A nanobody against a RelE/ParE family toxin

The surface we are looking at is mostly helical, with a stretch of leucines and alanines bordered by acidic side chains. It belongs to a type II toxin-antitoxin system RelE/ParE family toxin from Gemmataceae, and the binder covering it is a nanobody of 114 residues.

Here is the target: MAPERTIHKSEVATADLTELADHFLERAGPAVALRFLDAAEHAFEQLVAMPRIGAVLGLDELPYEDIRRWQIDGFGRLMILYREVADGVEVIRVLHAARDIPAVLRTVPA

And here is the starting binder: QVQLVESGGGLVQAGGSLRLSCAASGSISSYRTMGWYRQAPGKQRELVAAIARLGIILYADSVKGRFTLSRDNAKNTVYLQMNSLKPEDTAVYYCNVVDGGDYWGQGTQVTVSS

The predicted pose of the binder on its target:
Amino acid sequence: MAPERTIHKSEVATADLTELADHFLERAGPAVALRFLDAAEHAFEQLVAMPRIGAVLGLDELPYEDIRRWQIDGFGRLMILYREVADGVEVIRVLHAARDIPAVLRTVPA
Amino acid sequence: QVQLVESGGGLVQAGGSLRLSCAASGSISSYRTMGWYRQAPGKQRELVAAIARLGIILYADSVKGRFTLSRDNAKNTVYLQMNSLKPEDTAVYYCNVVDGGDYWGQGTQVTVSS
């Protein structure tokens, strides 16, 4: 039996999640904010269980060839940028799909 | 069946602190979100703070910077540290667990005197 896989969230990804949850609380109330948190946790469980489930992002310009994307169920405009690591997955960002992905990734430490 | 045991409420002077605890028992290893709501007389129940299983925390604006939510996953227990309490924080505080449905505690009274 393999060791338990771990989800690692960068400080930036944790800030992304907090900002999104706060936004939903302010704009749509606690029911939507809590539903977002539940959906995000479900998505992270999917990634830990199946680290290669997300599509490879496919950027040409970066050492980010192994970065994948996964959408949050019920919040299809939001996506998780992540990579597979030795003991699970590393969540890099959680952001709106309309964002400039290359620009966003240049703020993530190598 | 999930049971919620709340503790830590009481009477405190403004500016003081209290720490609430909520322990969940039953088939509890799959809890997804735990947190606290509060209800003052004549007002609607409102969210205070919630913590996801993976450690993501949501706070109501009225308590940010004063309240801190934490969780002990091994005990399925959440703690609400309430600092710099104000009379406006006076309410019944309810523990909540979301796991396929909502589970609620019986509530604990917090009273902040001026």

Numbering runs sequentially along each chain, not by an antibody scheme. Every structure and every change in binding you will meet is computed, and none is confirmed by measurement.

At the start, the binder's CDR2 loop lays Leu54 against target Glu41 and Phe44, Ile56 against Leu17 and Leu37, and Leu58 against Ala21, Leu25 and Leu37. Its Arg53 makes a backbone hydrogen bond to target Glu41 and a salt bridge with Glu45. From the framework, Leu47 meets target Leu25 and Pro30, and Lys64 pairs with Asp22. All mutations are in the binder, and each variant is compared with the parent sequence, meaning the best design so far.

Variant 1. The model says Leu58Glu greatly weakens the interface with the target. This CDR2 leucine lies against target Ala21, Leu25 and Leu37, and with glutamate there the binder cannot be placed reliably. The likely cost is burying a negative charge among nonpolar side chains, so we keep leucine.

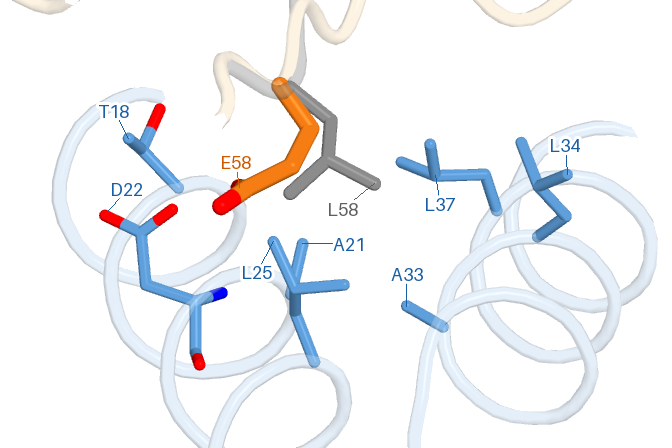
Leu58Glu overlaid on the parent's pose near target Ala21, Leu25 and Leu37, with the old side chain gray, the new one orange and target residues blue. Only one of the repeated predictions is pictured each time, with dashes for its possible hydrogen bonds; the text goes by what most predictions agree on, which may be fewer bonds.

Variant 2. With Thr33Ser/Ile56Leu, the predicted association with the target improves. In CDR1, Thr33 grazes target Leu34 and Glu41, while serine grazes only Leu34. In CDR2, Leu56 meets target Leu17 and Leu37, just as isoleucine does. Leucine's different branching may fit better, but the contacts hardly change and we cannot credit either mutation alone. Both enter the parent sequence.

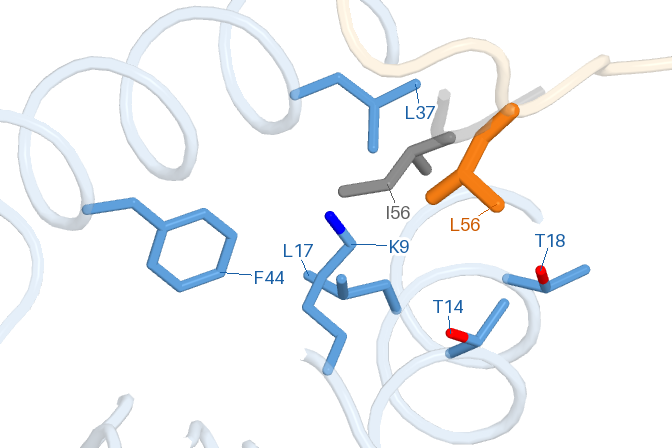
Ile56Leu with target Leu17, Leu37 and Phe44.

Variant 3. Ser30Thr, within CDR1, has a neutral influence on predicted binding. Neither serine nor threonine keeps any lasting contact with the target, so the extra methyl group presumably has nothing to act on. The parent sequence stays as it is.

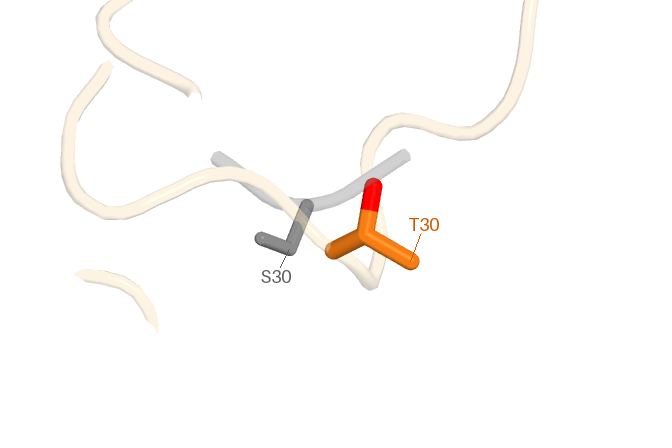
Ser30Thr, with no target residue near enough to show.

Variant 4. If Arg53Ala/Leu58Tyr is tested, it is expected to come out far behind the parent sequence. In the parent, Arg53 pairs with target Glu45, and Leu58 now rests against Ala21 and Leu34. The variant has no dependable modelled arrangement. Alanine removes a charge and tyrosine brings a large ring to a leucine's place, and either could be responsible. We take neither forward.

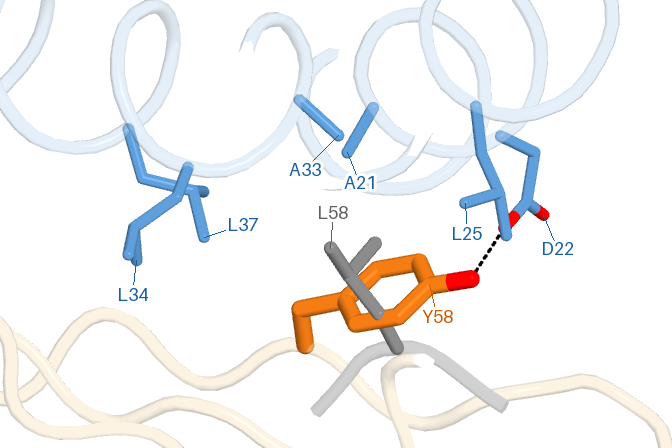
Leu58Tyr with target Ala21, Leu34 and Leu37.

Variant 5. Basically, Leu58Phe pushes predicted binding sharply downward. Leucine's contacts with target Ala21 and Leu34 give way to a complex too uncertain to interpret. This mutation comes alone, and phenylalanine is thoroughly hydrophobic, so being nonpolar is apparently not enough. The space between these helical residues probably demands a particular size and shape. Leu58 stays.

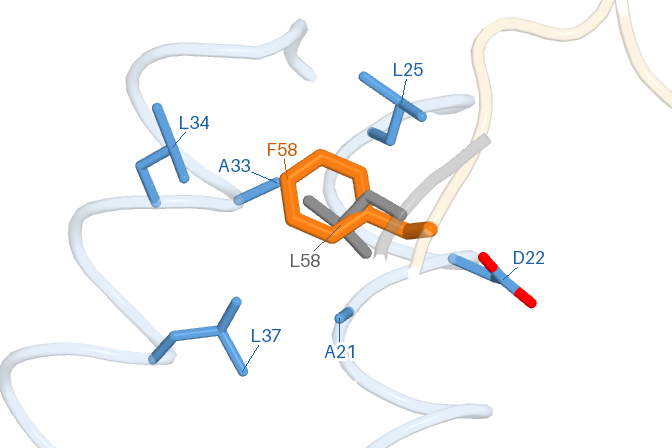
Leu58Phe with target Ala21, Leu25 and Leu34.

Variant 6. Consider Arg53Lys/Leu58Gln, which is predicted to worsen binding greatly. Lysine keeps the charge of the arginine that pairs with target Glu45, but has less reach. Glutamine puts a polar amide where leucine meets Ala21 and Leu34. No trustworthy binding arrangement emerges, and this pair cannot tell us how to divide the loss. The parent sequence stands.

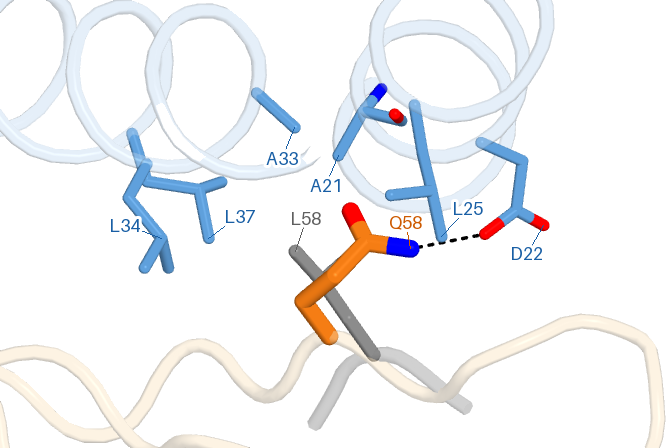
Leu58Gln with target Ala21, Leu34 and Leu37.

Variant 7. The model says Ser33Ile/Tyr59Val weakens the interface. Ile33 makes fuller contact with target Leu34 than serine does. In CDR2, Tyr59 only brushes target Leu25, and valine brushes Asp22 and Leu25. Meanwhile, framework Leu47 loses its contact with target Leu25. A local gain may be outweighed by a shift nearby, though we cannot say which mutation causes it. Both are dropped.

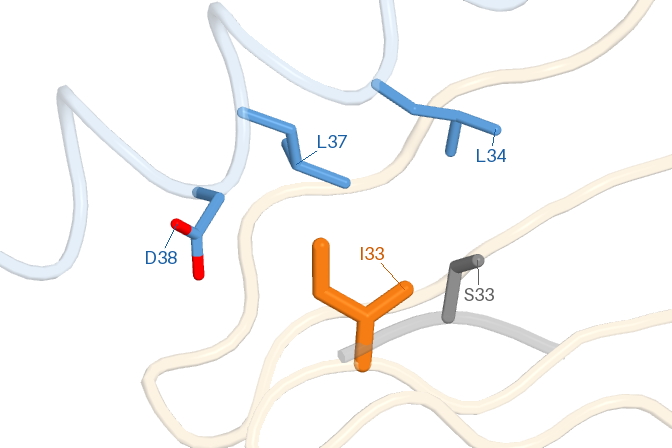
Ser33Ile with target Leu34, Leu37 and Asp38.

Variant 8. With Leu58Asp/Tyr59Pro, the computed association deteriorates badly. The parent has Leu58 against target Ala21 and Leu34 and Tyr59 at the edge of Leu25, whereas the variant cannot be positioned with any certainty. Aspartate brings charge to a nonpolar patch, and proline may distort the neighboring backbone. Either could do the damage, and neither is kept.

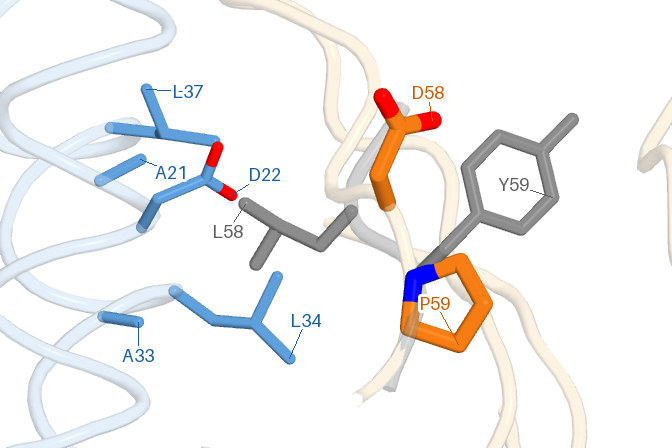
Leu58Asp/Tyr59Pro overlaid on the parent's pose near target Ala21, Asp22 and Leu34.

Variant 9. Leu54Ile/Leu58Arg, within CDR2, strongly disfavors predicted binding. In the parent, Leu54 lies along target Glu41, and Leu58 meets Ala21 and Leu34. We have no reliable contacts for their replacements. Arginine might sound attractive against an acidic target, but these particular partners of position 58 are nonpolar. Isoleucine may contribute to the loss too, and we keep both leucines.

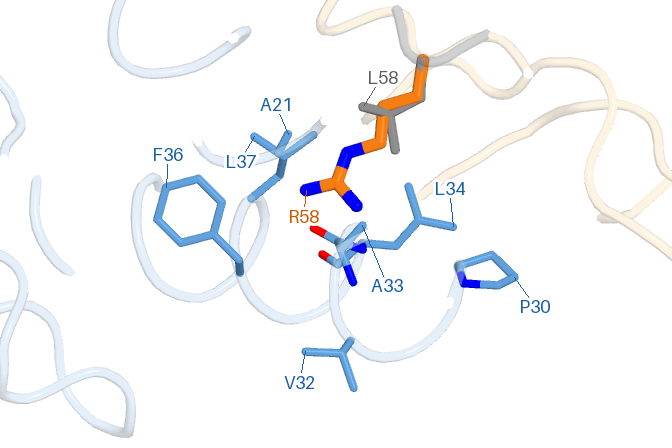
Leu58Arg overlaid on the parent's pose near target Ala21, Ala33, Leu34 and Leu37.

Variant 10. If Ile57Leu is tested, it is expected to come out ahead of the parent sequence. This CDR2 isoleucine has no consistent target contact, and leucine only just reaches target Leu37. Binder Asp61 also comes close to target Asp22, which would ordinarily be unfavorable. These contacts do not explain the gain, although a subtle change in loop shape might. Leu57 joins the parent sequence.

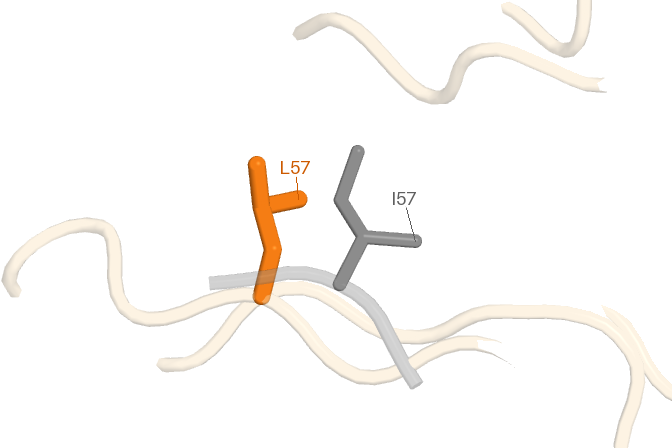
Ile57Leu, with no target residue near enough to show.

Variant 11. Basically, Leu56Glu pushes predicted binding downward. In the new parent, Leu56 contacts target Leu37 and Glu41, and the binder backbone from Arg53 through Leu56 hydrogen-bonds to Glu41. Glu56 gains a salt bridge with target Lys9 and lies against Leu17 and Leu37. But the backbone bonds from positions 55 and 56 disappear, as does Leu54's contact with Glu45. The new charge pair seems a poor trade for that, so Leu56 stays.

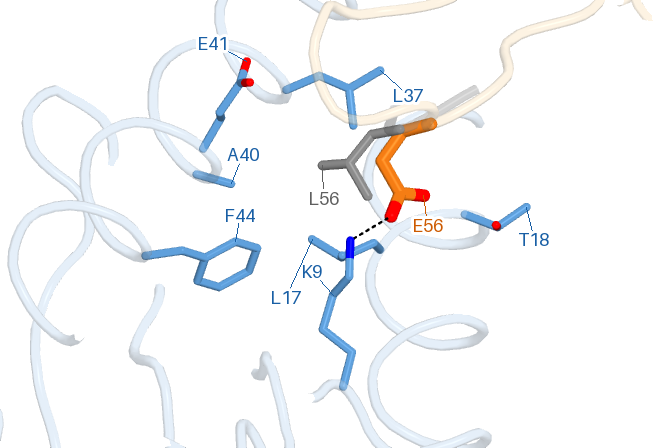
Leu56Glu with target Lys9, Leu17, Leu37 and Glu41.

Variant 12. Consider Leu54Lys/Leu56Pro, which is predicted to make binding much worse. Lys54 still touches target Glu41 but loses leucine's contact with Glu45, and it forms no salt bridge. Pro56 meets target Leu17 and Leu37, yet has no backbone NH to donate. The backbone bonds to Glu41 vanish from Arg53 through position 56. That plausibly explains the loss, without singling out one mutation, and both are discarded.

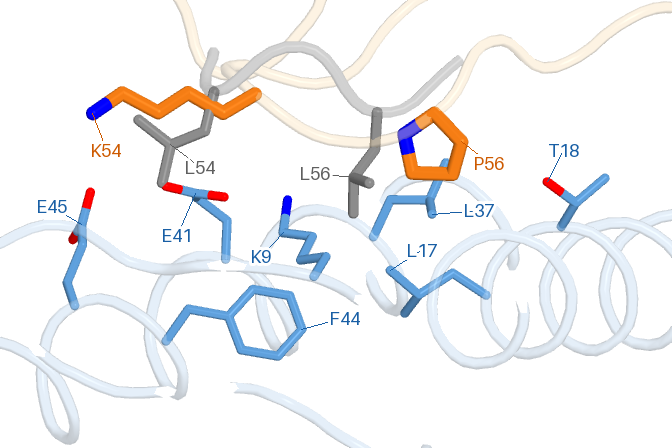
Leu54Lys/Leu56Pro with target Leu17, Leu37, Glu41 and Glu45.

Variant 13. The model says Gly55His/Leu58Ala severely weakens the interface. In the parent, Gly55 bonds to target Glu41 through its backbone, and Leu58 covers Ala21, Leu25 and Leu34. The variant's placement is too uncertain to read. Histidine may resist a turn that glycine makes easily, while alanine would leave much of leucine's space empty. We cannot separate these effects, and the parent sequence is unchanged.

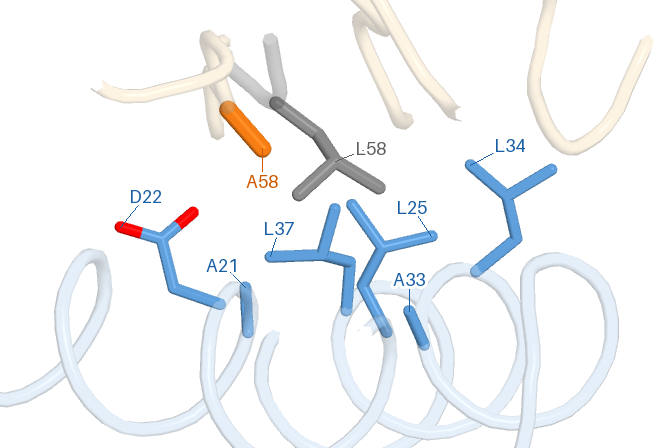
Leu58Ala with target Ala21, Leu25 and Leu34.

Variant 14. With Leu54Val, the predicted association deteriorates steeply. Valine still touches target Glu41 but no longer reaches Glu45, and the backbone bonds to Glu41 are lost from Arg53 through Leu56. Binder Arg53 gains a salt bridge with Glu41, and Ala52 meets target Leu37, apparently without compensating. I infer that leucine's length and shape help seat the whole loop. We keep it.

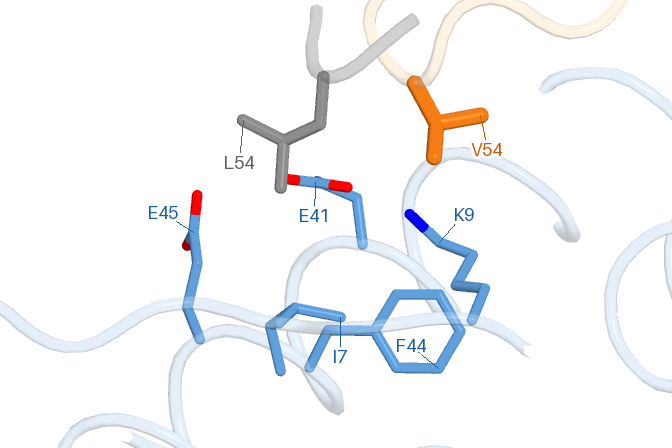
Leu54Val with target Glu41, Phe44 and Glu45.

Variant 15. Arg53Lys, this time alone, disfavors predicted binding. Lysine keeps the backbone bond to target Glu41 but loses the salt bridge with Glu45. Elsewhere, binder Leu54 leaves Glu45, Gly55 loses its bond to Glu41, and framework Tyr37 leaves target Pro30. Positive charge alone seems insufficient, probably because arginine's longer reach and broad guanidinium group suit this glutamate. Arg53 remains.

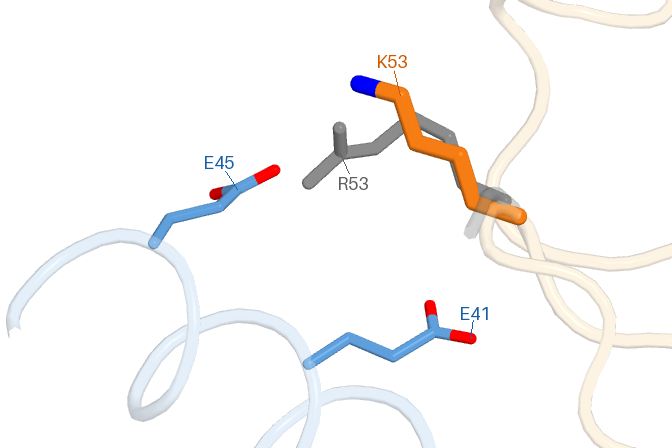
Arg53Lys with target Glu41 and Glu45.

Variant 16. If Arg53Asn is tested, it is expected to come out well behind the parent sequence, a larger drop than with lysine. Again the backbone bond to target Glu41 survives and the salt bridge with Glu45 goes. Asparagine is short and neutral, so it presumably also gives up the general attraction to this acidic patch that lysine retains. We stay with arginine.

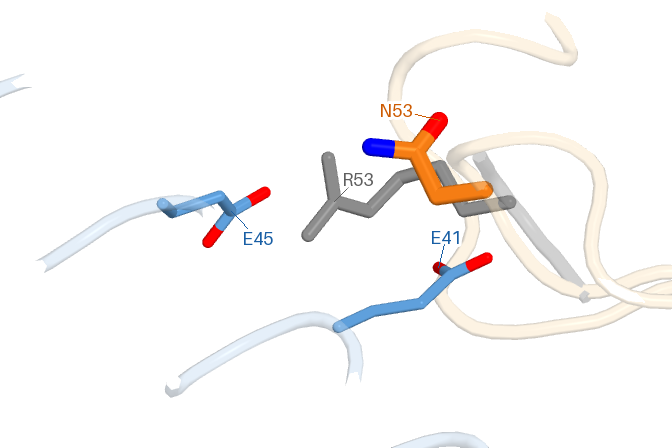
Arg53Asn with target Glu41 and Glu45.

Variant 17. Basically, Leu56Met leaves predicted binding about where it is. Methionine preserves leucine's contacts with target Leu37 and Glu41, including the backbone bond, and also reaches Leu17 and Ala40. A flexible nonpolar side chain seems acceptable here, but touching more of the target brings no clear gain. The parent sequence keeps Leu56.

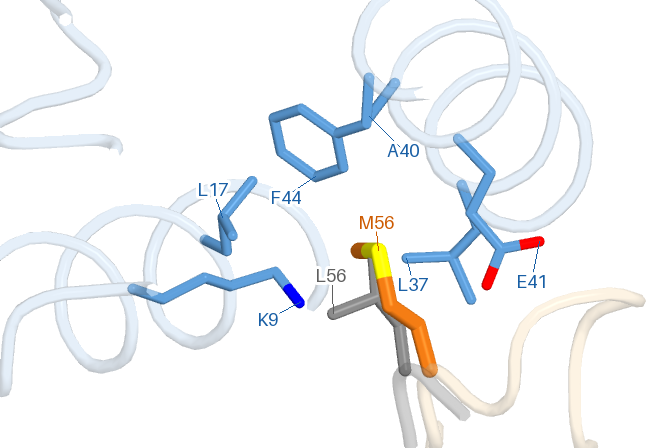
Leu56Met with target Leu17, Leu37, Ala40 and Glu41.

Variant 18. Consider Ala52Met, which is predicted to improve binding. This CDR2 alanine hardly reaches target Leu37 and Glu41, whereas methionine lies along Leu34, Leu37, Asp38 and Glu41. Binder Leu58 gains contact with target Leu37, and Asp61 moves away from Asp22, although binder Arg32 loses some packing against Asp38. Methionine probably fills space that alanine leaves open along the helix. It enters the parent sequence.

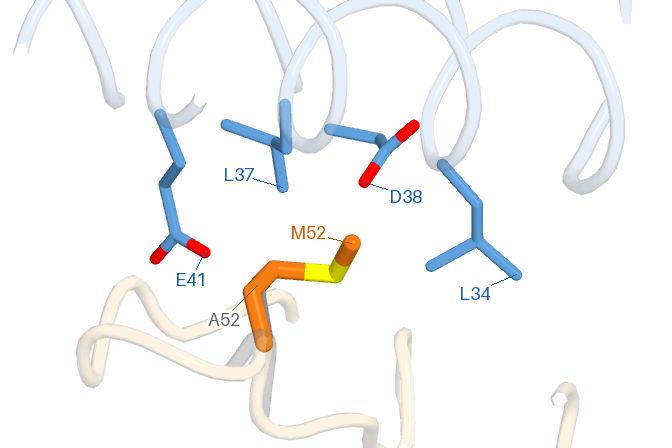
Ala52Met with target Leu34, Leu37, Asp38 and Glu41.

Variant 19. The model says Met52Phe/Leu56Thr weakens the interface by a wide margin. Phe52 touches the same target residues as methionine. Thr56 keeps Leu37 and a hydrogen bond to Glu41, but loses leucine's packing against Leu17 and Glu41. Binder Gly55 loses its bond to Glu41, and both Leu47 and Leu58 leave target Leu25, despite new contacts with Phe44 and Ala33. A rigid ring, a smaller polar side chain or both may unseat the loop. Neither is kept.

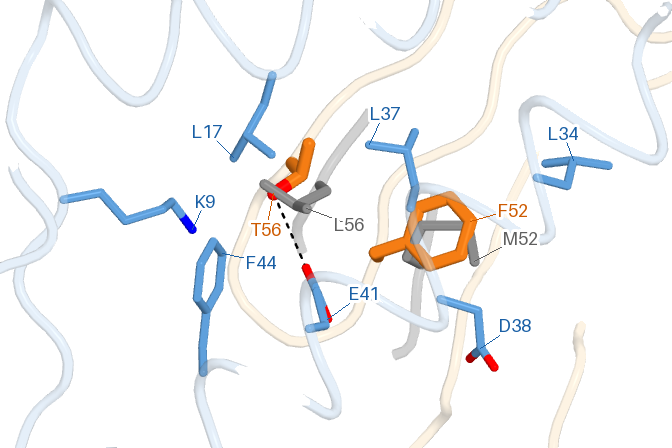
Met52Phe/Leu56Thr with target Leu17, Leu34, Leu37 and Glu41.

The best design overall is therefore variant 18. It carries Thr33Ser/Ala52Met/Ile56Leu/Ile57Leu and is predicted to bind far better than the start, with a confidently modelled interface.

Here is its sequence: QVQLVESGGGLVQAGGSLRLSCAASGSISSYRSMGWYRQAPGKQRELVAAIMRLGLLLYADSVKGRFTLSRDNAKNTVYLQMNSLKPEDTAVYYCNVVDGGDYWGQGTQVTVSS

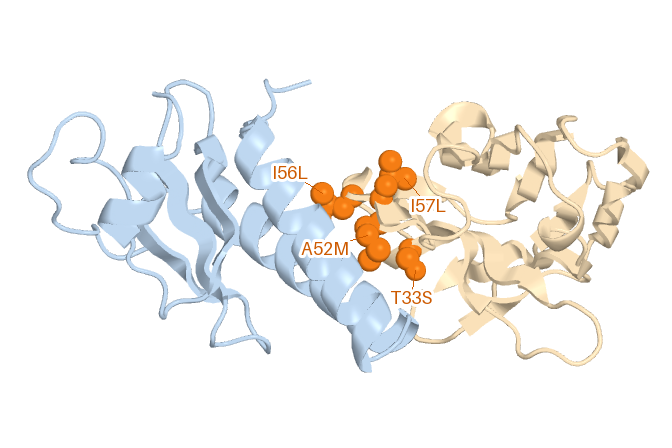
The whole final complex, with the target pale blue, the binder pale orange and the side chains that differ from the start as orange spheres.

So what does this target want? The predictions favor a binder whose CDR2 covers the nonpolar helical surface while holding on to its acidic edge. On the nonpolar side, they favor leucine at binder position 58, against target Ala21, Leu25, Leu34 and Leu37. Position 56 suits leucine or methionine against Leu17 and Leu37, and position 52 suits methionine, long and flexible, along the helix. Leucine at 57 is favored for reasons the contacts leave open.

On the acidic side, the predictions favor arginine at 53 to reach target Glu45, leucine at 54, and a loop that offers its backbone from 53 through 56 to Glu41, with Gly55 in place. Around this core, binder Arg32 and Lys64 pair with target Asp38 and Asp22, Tyr37 meets Pro30, and Leu47 meets Leu25 and Pro30.

Above all, the predictions argue against replacing Leu58: glutamate and phenylalanine each cost a great deal alone, and every combination that changes it fares as poorly. They also argue against shortening Arg53 or Leu54, and against acidic charge at 56. An extra salt bridge or a wider contact is not expected to pay if it costs the loop its backbone hold on target Glu41.